Target, an EthD domain-containing protein from bacteria: MYKLIAIYKIPNDIDAFEKHYNEVHGPLAAKVPGLVELRVNKIQGTPAGASNLHIIAEMVFKNKDDFKVAMKSEENAAAGKDLMSFAKDIVSIHFAEEVVTKPL

Starting design, a 75-residue minibinder: SMEKIVAGFTIKDLEAYAIFLKIQLEFDQNHLKYLEESGKASEAQLAEARDEVQEQAEFYQEFLAVLEARKKAAQ

Backbone model:
Amino acid sequence: MYKLIAIYKIPNDIDAFEKHYNEVHGPLAAKVPGLVELRVNKIQGTPAGASNLHIIAEMVFKNKDDFKVAMKSEENAAAGKDLMSFAKDIVSIHFAEEVVTKPL
Amino acid sequence: SMEKIVAGFTIKDLEAYAIFLKIQLEFDQNHLKYLEESGKASEAQLAEARDEVQEQAEFYQEFLAVLEARKKAAQ
């Protein structure tokens, strides 16, 4: 599996962020071709106390080739421009290959 | 084509997408640099990483051409 991982810091206005995320950004991301799964993890905290992270989102693709095709799609352009329009100051983007070899 | 990919975008939308595309290009460039500096990458890994930088750079340049043309048309 190959992934785009978006990590979000705590936004200044959580309610406004979640409204836009759930009503606009999530639906756009879900349309990206070749997407196997969209995982959205709301951070509940860390053992040391409050986390500075709000959400870790994972866009999962079967392989890197499918990911590369997806990144050139009009659906991804819509999701990508939307991401930068509301979250550019709090999001970091990471590309990852899943290396877990023991499915349960 | 790039014109089709961004057909409904405003100038503001195009500027937002530019940020996203820049991040992707920088990732490919930094990944290549990491592989080159590691001393552990195979010739196949290096060739693939160089091709990915080239492909992403070409995609980004196609986008910048569209952005520039639309900014010019809006003057």
């Amino acid at each position: 599996m190959y992934k785009l991982i978006a990590i979000y810091k705590i936004p200044n206005d959580i309610d406004a962020f979640e409204k836009h995320y759930n009503e606009v950004h999530g639906p756009l991301a879900a349309k990206v071709p070749g997407l196997v799964e969209l995982r959205v993890n709301k951070i509940q905290g860390t053992p040391a106390g409050a986390s500075n992270l709000h959400i870790i989102a994972e866009m999962v693709f079967k392989n890197k080739d499918d990911f590369k095709v997806a990144m050139k799609s009009e659906e991804n352009a819509a999701a990508g421009k939307d991401l930068m329009s509301f979250a550019k100051d709090i999001v970091s983007i990471h590309f990852a290959e899943e290396v877990v070899t023991k499915p349960l | 084509s790039m014109e089709k990919i961004v057909a409904g975008f405003t100038i503001k939308d195009l500027e937002a997408y530019a940020i996203f595309l820049k991040i992707q290009l920088e990732f490919d460039q930094n990944h290549l640099k990491y592989l080159e500096e590691s001393g552990k990458a195979s010739e196949a890994q290096l060739a693939e990483a160089r091709d990915e930088v080239q492909e992403q750079a070409e995609f980004y340049q196609e986008f910048l051409a569209v952005l520039e043309a639309r900014k010019k048309a809006a003057q």

The site on the target ran along a mostly helical stretch from Lys64 to Met84, past Lys88 in a loop, and onto a strand bearing Ile93 and Phe95. It combined nonpolar residues, including Met71, Leu83 and Met84, with several lysines. The binder's second helix covered most of the nonpolar surface, its third faced target Lys64, Lys68 and Lys72, and its first helix and the following loop lay along target Glu74 to Lys81. All structures and binding effects described here came from computation, and none was measured. Each round mutated the best design so far, called the parent.

Round 1 gave mutant I19E/E52D, with predicted target binding preserved. On the second helix, Glu19 lay against target Met84 as isoleucine had and added a salt bridge to Lys88. On the third, Asp52 paired with target Lys64 and Lys68, where glutamate had reached only Lys64. Binder Tyr17 lost target Lys81 and binder Phe20 lost Ile93, perhaps offsetting the new charge pairs. The parent was kept.

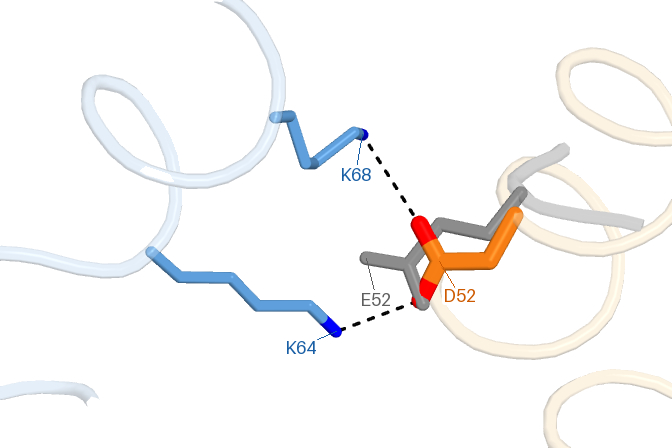
E52D beside target Lys64 and Lys68, with the old side chain gray, the new one orange and target residues blue. Only one of the repeated predictions is pictured each time, with dashes for its possible hydrogen bonds; a bond that most other predictions lack is treated as absent in the text.

In round 2, for the binder carrying F9W and A16Y, modelled association was on par with the parent's. In the loop, Trp9 covered target Ala77, Ala78 and Lys81 just as phenylalanine had. Tyr16 extended alanine's contact with target Lys81 to Met84 and Ser85, while binder Tyr17 lost Lys81. The extra bulk brought no evident gain and was dropped.

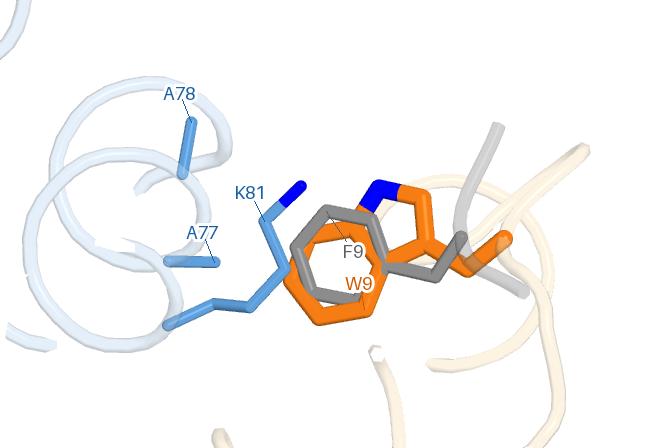
F9W with target Ala77, Ala78 and Lys81.

With Q24L and E55D in round 3, the computed interface was likely better than the parent's. Leu24, on the second helix, kept glutamine's contact with target Met71 and also reached Phe95, plausibly because a nonpolar side chain suited these neighbours. On the third helix, shortening Glu55 to aspartate moved its salt bridge from target Lys68 to Lys72. Either could have helped, and both were carried forward in the new parent.

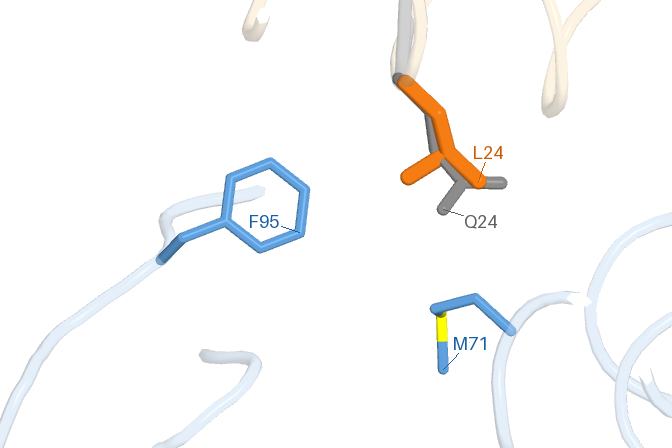
Q24L with target Met71 and Phe95.

Within the binder, the D13W and F20L mutations of round 4 sharply decreased predicted affinity. In the parent, Asp13 had formed a salt bridge with target Lys81, and Phe20 had nestled against Gly80, Leu83, Met84 and Ile93. The mutant could not be placed reliably, so the missing charge and the missing ring both remained possible causes.

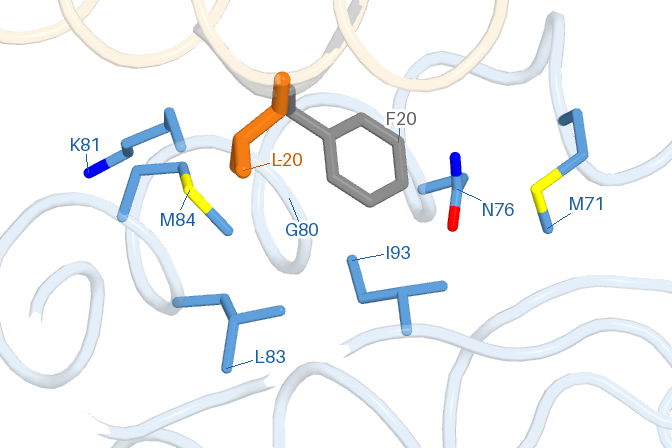
F20L laid onto the parent's pose, near target Gly80, Leu83, Met84 and Ile93.

In round 5, the predicted effect of F9Y and F20L on binding was strongly detrimental. Tyr9 stayed against target Ala77 and Lys81 and hydrogen-bonded to the backbone of Ala78. Leu20 only grazed target Asn76, Gly80 and Ile93, giving up Leu83 and Met84. Binder Tyr17 and Ile23 lost contacts too, and Asp28 replaced Glu52 as the partner of target Lys68. The second large drop with F20L suggested that leucine could not fill the ring's space.

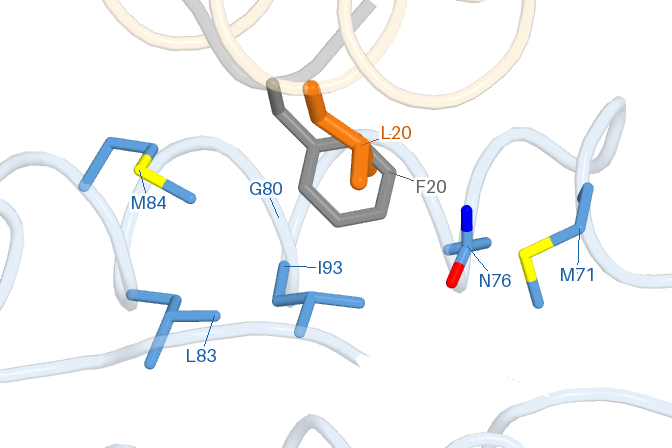
F20L among target Asn76, Gly80, Leu83, Met84 and Ile93.

Round 6 gave mutant E52N/F59E, with predicted binding diminished. The parent's Glu52 had bridged target Lys64 and Lys68, whereas neutral Asn52 offered only a hydrogen bond to Lys68. Phe59 had rested on target Lys72, but Glu59 hardly met it or Met71, despite a charge complementary to lysine. Binder Lys4 gained target Glu74, and Leu24 lost Met71. Either mutation may have loosened the third helix's hold.

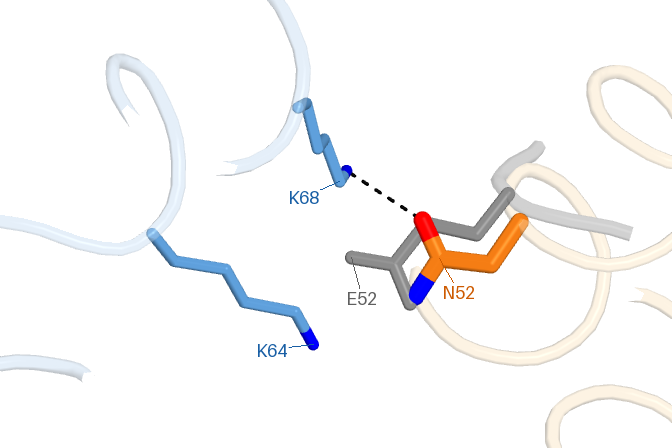
E52N with target Lys64 and Lys68.

For the binder carrying K4N and I23W in round 7, predicted association matched the parent's. Position 4, on the first helix, only brushed target Glu74 with either side chain. Trp23 retained isoleucine's contacts with target Met84 and Ile93 and added Val91. There seemed to be room for a large nonpolar group here, but no clear reward, and the parent stayed.

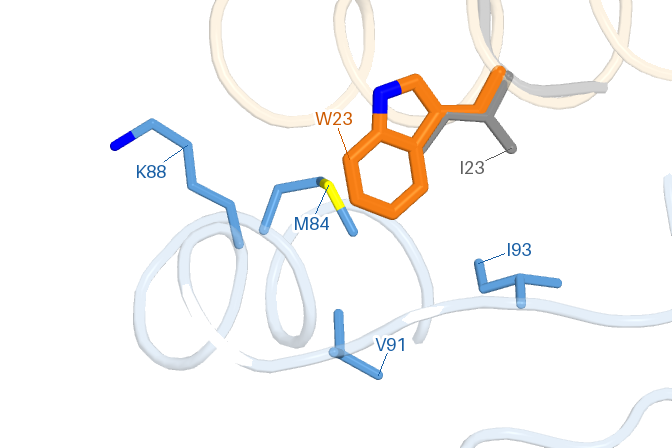
I23W with target Met84, Lys88, Val91 and Ile93.

The computed interface for K4N and Y17V, in round 8, was likely far worse than the parent's. Tyr17 had lain against target Ala77 and Lys81, and no dependable pose emerged for the mutant. Since K4N had just been tolerated, suspicion fell on Val17, which has less reach than tyrosine and a branched shape that helices tend to disfavor.

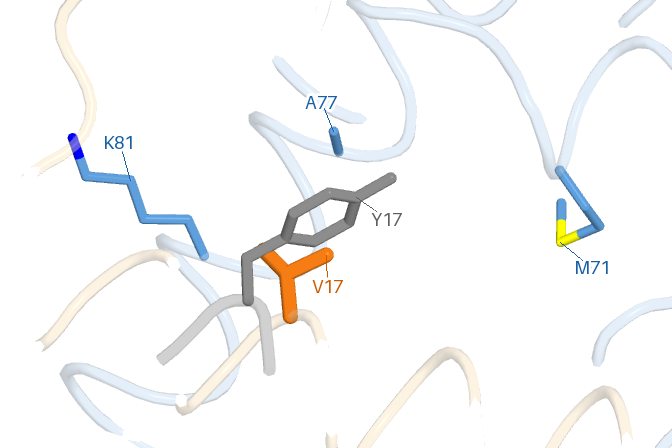
Y17V with target Met71, Ala77 and Lys81.

In round 9, the binder's F9I and D13N mutations greatly decreased its expected affinity. Phe9 had covered target Ala77, Ala78 and Lys81, while Asp13 had paired with that same lysine. The mutant's placement was too uncertain to read contacts from. Removing both a flat ring and a countercharge from around Lys81 was a plausible cause, though their shares could not be separated.

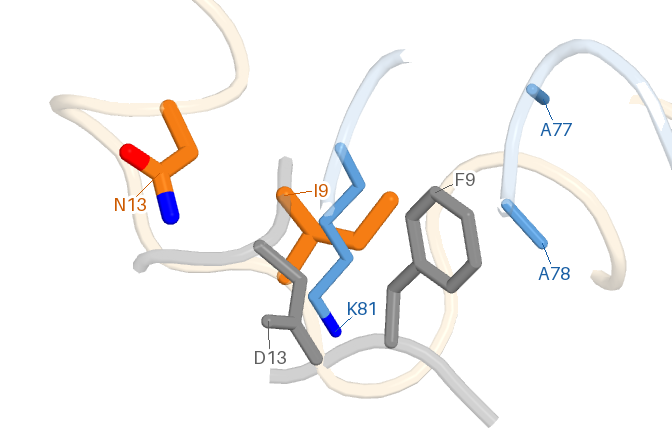
F9I and D13N with target Ala77, Ala78 and Lys81.

The modelled effect of I19V and D55G on binding, in round 10, was detrimental. Val19 still touched target Met84, as isoleucine had. Gly55 gave up aspartate's salt bridge and scarcely reached target Lys72. That loss, along with glycine's tendency to destabilize helices, could explain the decline, although a cost from the smaller Val19 was not excluded.

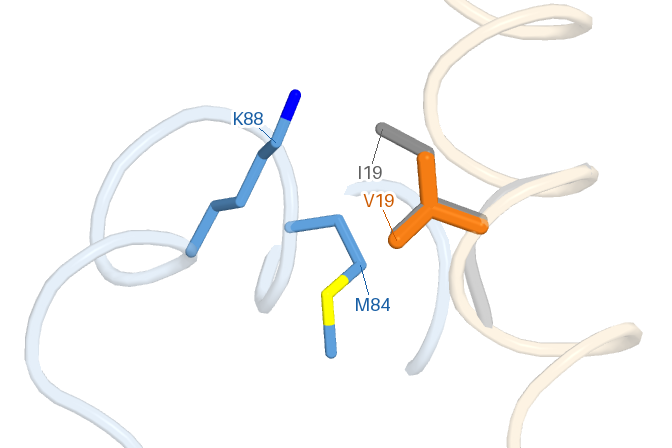
I19V with target Met84 and Lys88.

Round 11 produced mutant F20Y/F59D, and computed target binding was diminished. Tyr20 kept target Gly80, Met84 and Ile93, traded Leu83 for Met71, and hydrogen-bonded to Asn76. Asp59 replaced the ring's packing against target Lys72 with a salt bridge. Binder Glu48 and Glu52 gained contacts with target Lys68, while Ile23 lost Ile93. As in round 6, an acid at position 59 accompanied a decline, hinting that covering the lysine's hydrocarbon stem mattered more there than pairing its charge.

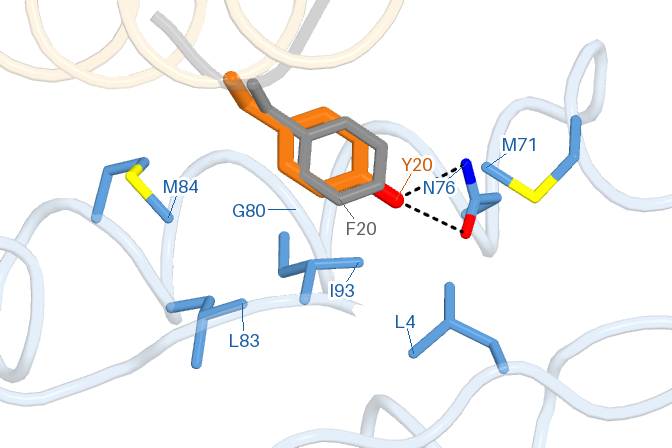
F20Y among target Met71, Asn76, Gly80, Leu83, Met84 and Ile93.

For the binder carrying I23M and F27I in round 12, predicted association was favored over the parent's. On the second helix, Met23 held target Met84 but released Ile93, while Ile27 touched both Ile93 and Phe95, where phenylalanine had met only Phe95. Binder Glu48 gained a salt bridge to target Lys64 and Glu52 settled against Lys68, although Tyr17 lost Lys81 and Leu24 lost Met71. The two side chains may together have fitted the target's strand better. This mutant became the parent.

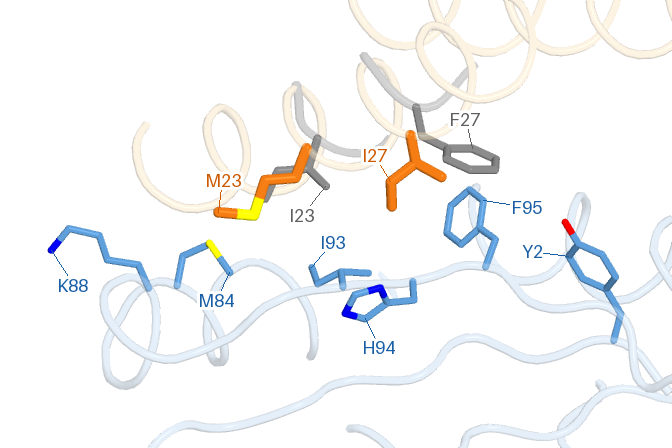
I23M and F27I with target Met84, Ile93, His94 and Phe95.

With F9Y and M23W in round 13, the modelled interface was likely equal to the parent's. Tyr9 kept target Lys81 and exchanged packing against Ala77 for a hydrogen bond to the Ala78 backbone. Trp23 spread from target Met84 to Lys88, Val91 and Ile93, while binder Phe20 lost Leu83. Neither mutation was kept, but the tolerance of Tyr9 pointed further toward Leu20 as the problem in round 5.

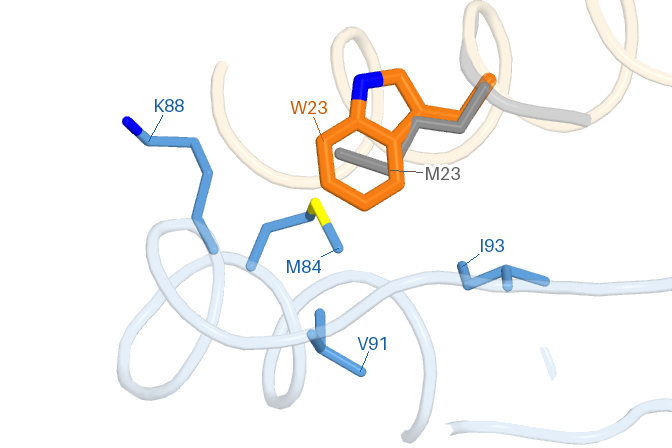
M23W with target Met84, Lys88, Val91 and Ile93.

Within the binder, the F20Y and L24A mutations of round 14 left predicted affinity about the same. Tyr20 preserved phenylalanine's contacts, adding target Met71 and a hydrogen bond to Asn76. Ala24 still reached target Phe95, and binder Tyr17 regained Lys81. Position 20 appeared to accept either ring, though a gain there might have masked a cost at 24. The parent was retained.

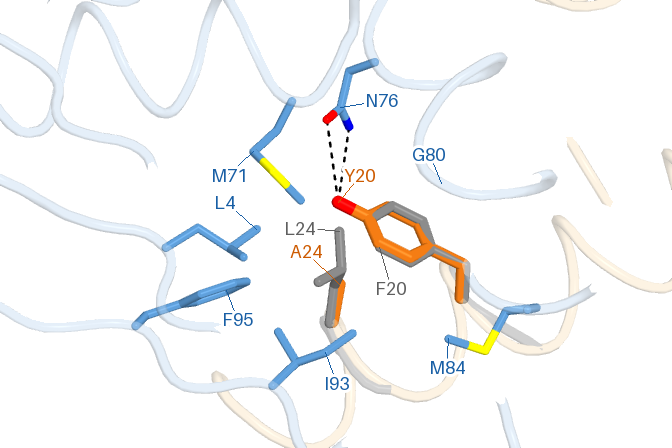
F20Y and L24A with target Met71, Asn76, Gly80, Met84, Ile93 and Phe95.

In round 15, the computed effect of F20S and D55E on binding was severely detrimental. No trustworthy pose was found. Asp55 had paired with target Lys72, but glutamate kept the charge and had formed its own salt bridge in the starting design. The likelier cause was small, polar Ser20, ill suited to covering target Gly80, Leu83, Met84 and Ile93 as the ring had.

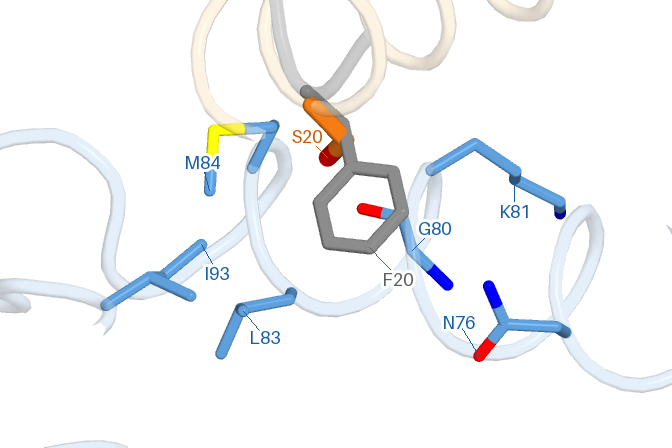
F20S laid onto the parent's pose, near target Gly80, Leu83, Met84 and Ile93.

Round 16 gave mutant A16D/D28P, with expected target binding preserved. Asp16 touched target Met84 and Ser85 as well as alanine's partner Lys81, without forming a salt bridge. Position 28 only skimmed target Phe95 before and after, and binder Met23 picked up Ile93. Proline usually disturbs a helix, so its tolerance may have reflected this peripheral location. The parent was unchanged.

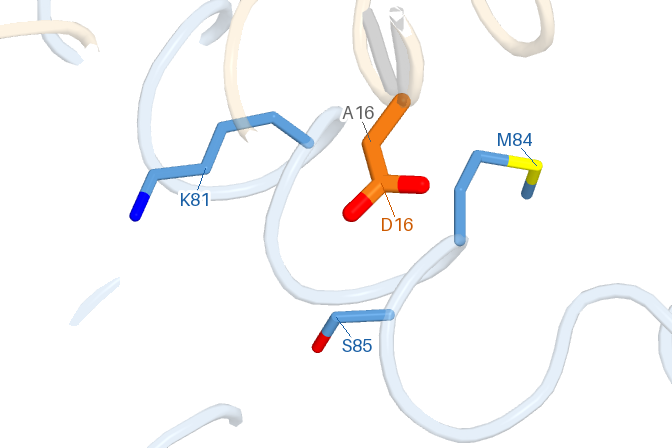
A16D with target Lys81, Met84 and Ser85.

The predicted interface for Y17W and I27Y, in round 17, was likely much worse than the parent's. Trp17 reached beyond target Ala77 to Gly80 and Lys81, while Tyr27 kept Phe95 but lost Ile93. Binder Phe20 also left Ile93, both it and Leu24 gained target Met71, and Glu48 lost its bridge to Lys64. The larger rings may have shifted the second helix, though neither could be blamed alone.

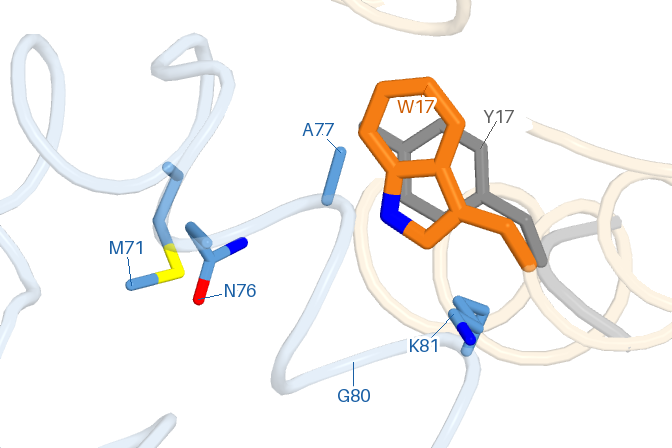
Y17W with target Ala77, Gly80 and Lys81.

In round 18, the binder's K4Y and A16P mutations steeply decreased its modelled affinity. Tyr4 rested on target Glu74, which lysine had only brushed. Pro16 touched target Met84 instead of Lys81, and binder Phe20 lost Leu83. These modest changes did not explain so large a drop. Proline, lacking a backbone hydrogen-bond donor, may have distorted the helix a turn before Phe20.

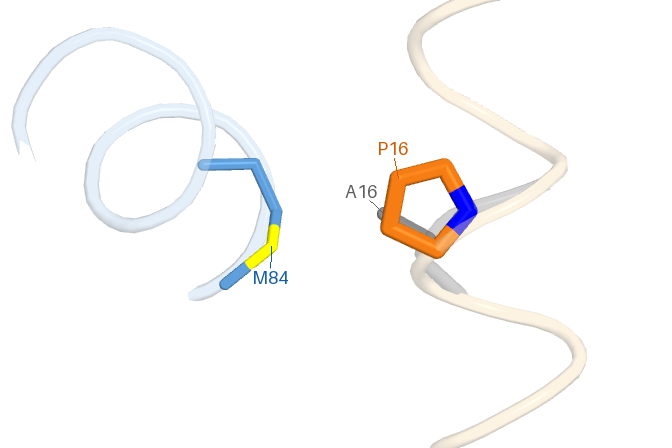
A16P near target Met84, with the parent laid onto the mutant's pose.

The predicted effect of D13P and I19V on binding, in round 19, was highly detrimental. The parent's Asp13 had paired with target Lys81 and its Ile19 had leaned on Met84, but the mutant had no reliable placement. Pro13 removed the charge and may have strained the second helix. Val19, also present in an earlier decline, could have contributed.

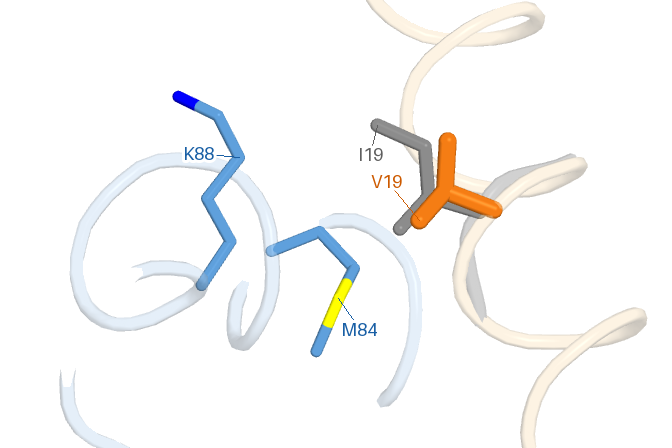
I19V laid onto the parent's pose, near target Met84 and Lys88.

The best design was the one from round 12, carrying I23M, Q24L, F27I and E55D. It ranked far above the start in predicted binding, and its interface was modelled with confidence.

Final sequence: SMEKIVAGFTIKDLEAYAIFLKMLLEIDQNHLKYLEESGKASEAQLAEARDEVQDQAEFYQEFLAVLEARKKAAQ

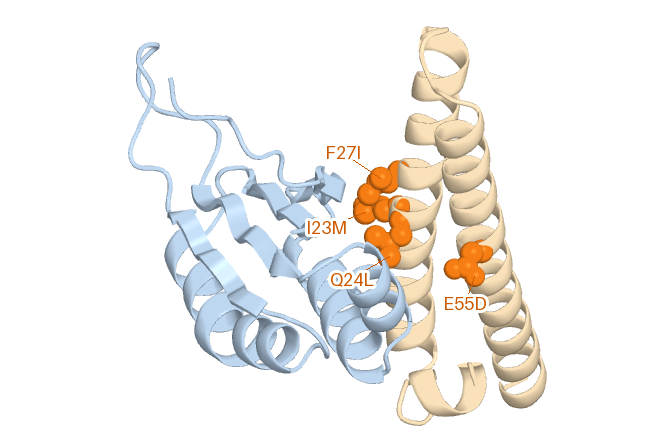
The final complex, with the target pale blue, the binder pale orange and the side chains that differ from the start as orange spheres.

Overall, the predictions favored a nonpolar face on the binder's second helix, centred on an aromatic ring at position 20 against target Gly80, Leu83, Met84 and Ile93. Around it they favored Ile19 and Met23 on target Met84, Leu24 on Phe95, and Ile27 across Ile93 and Phe95. Binder Phe9 and Tyr17 supplied rings over target Ala77. The target's lysines were best met by acids, with Asp13 at Lys81, Glu48 at Lys64, Glu52 at Lys64 and Lys68, and Asp55 at Lys72, where Phe59 added packing.

Because mutations came in pairs, these preferences for single positions remained inferences. The predictions disfavored designs with leucine or serine at 20, valine at 17, tryptophan at 17 together with tyrosine at 27, an acid at 59, proline at 13 or 16, or loss of the acid at 13, 52 or 55. Larger aromatics at 9, 16 and 23 were tolerated without benefit, suggesting that fit at the nonpolar centre and well-placed charges counted for more than added contact.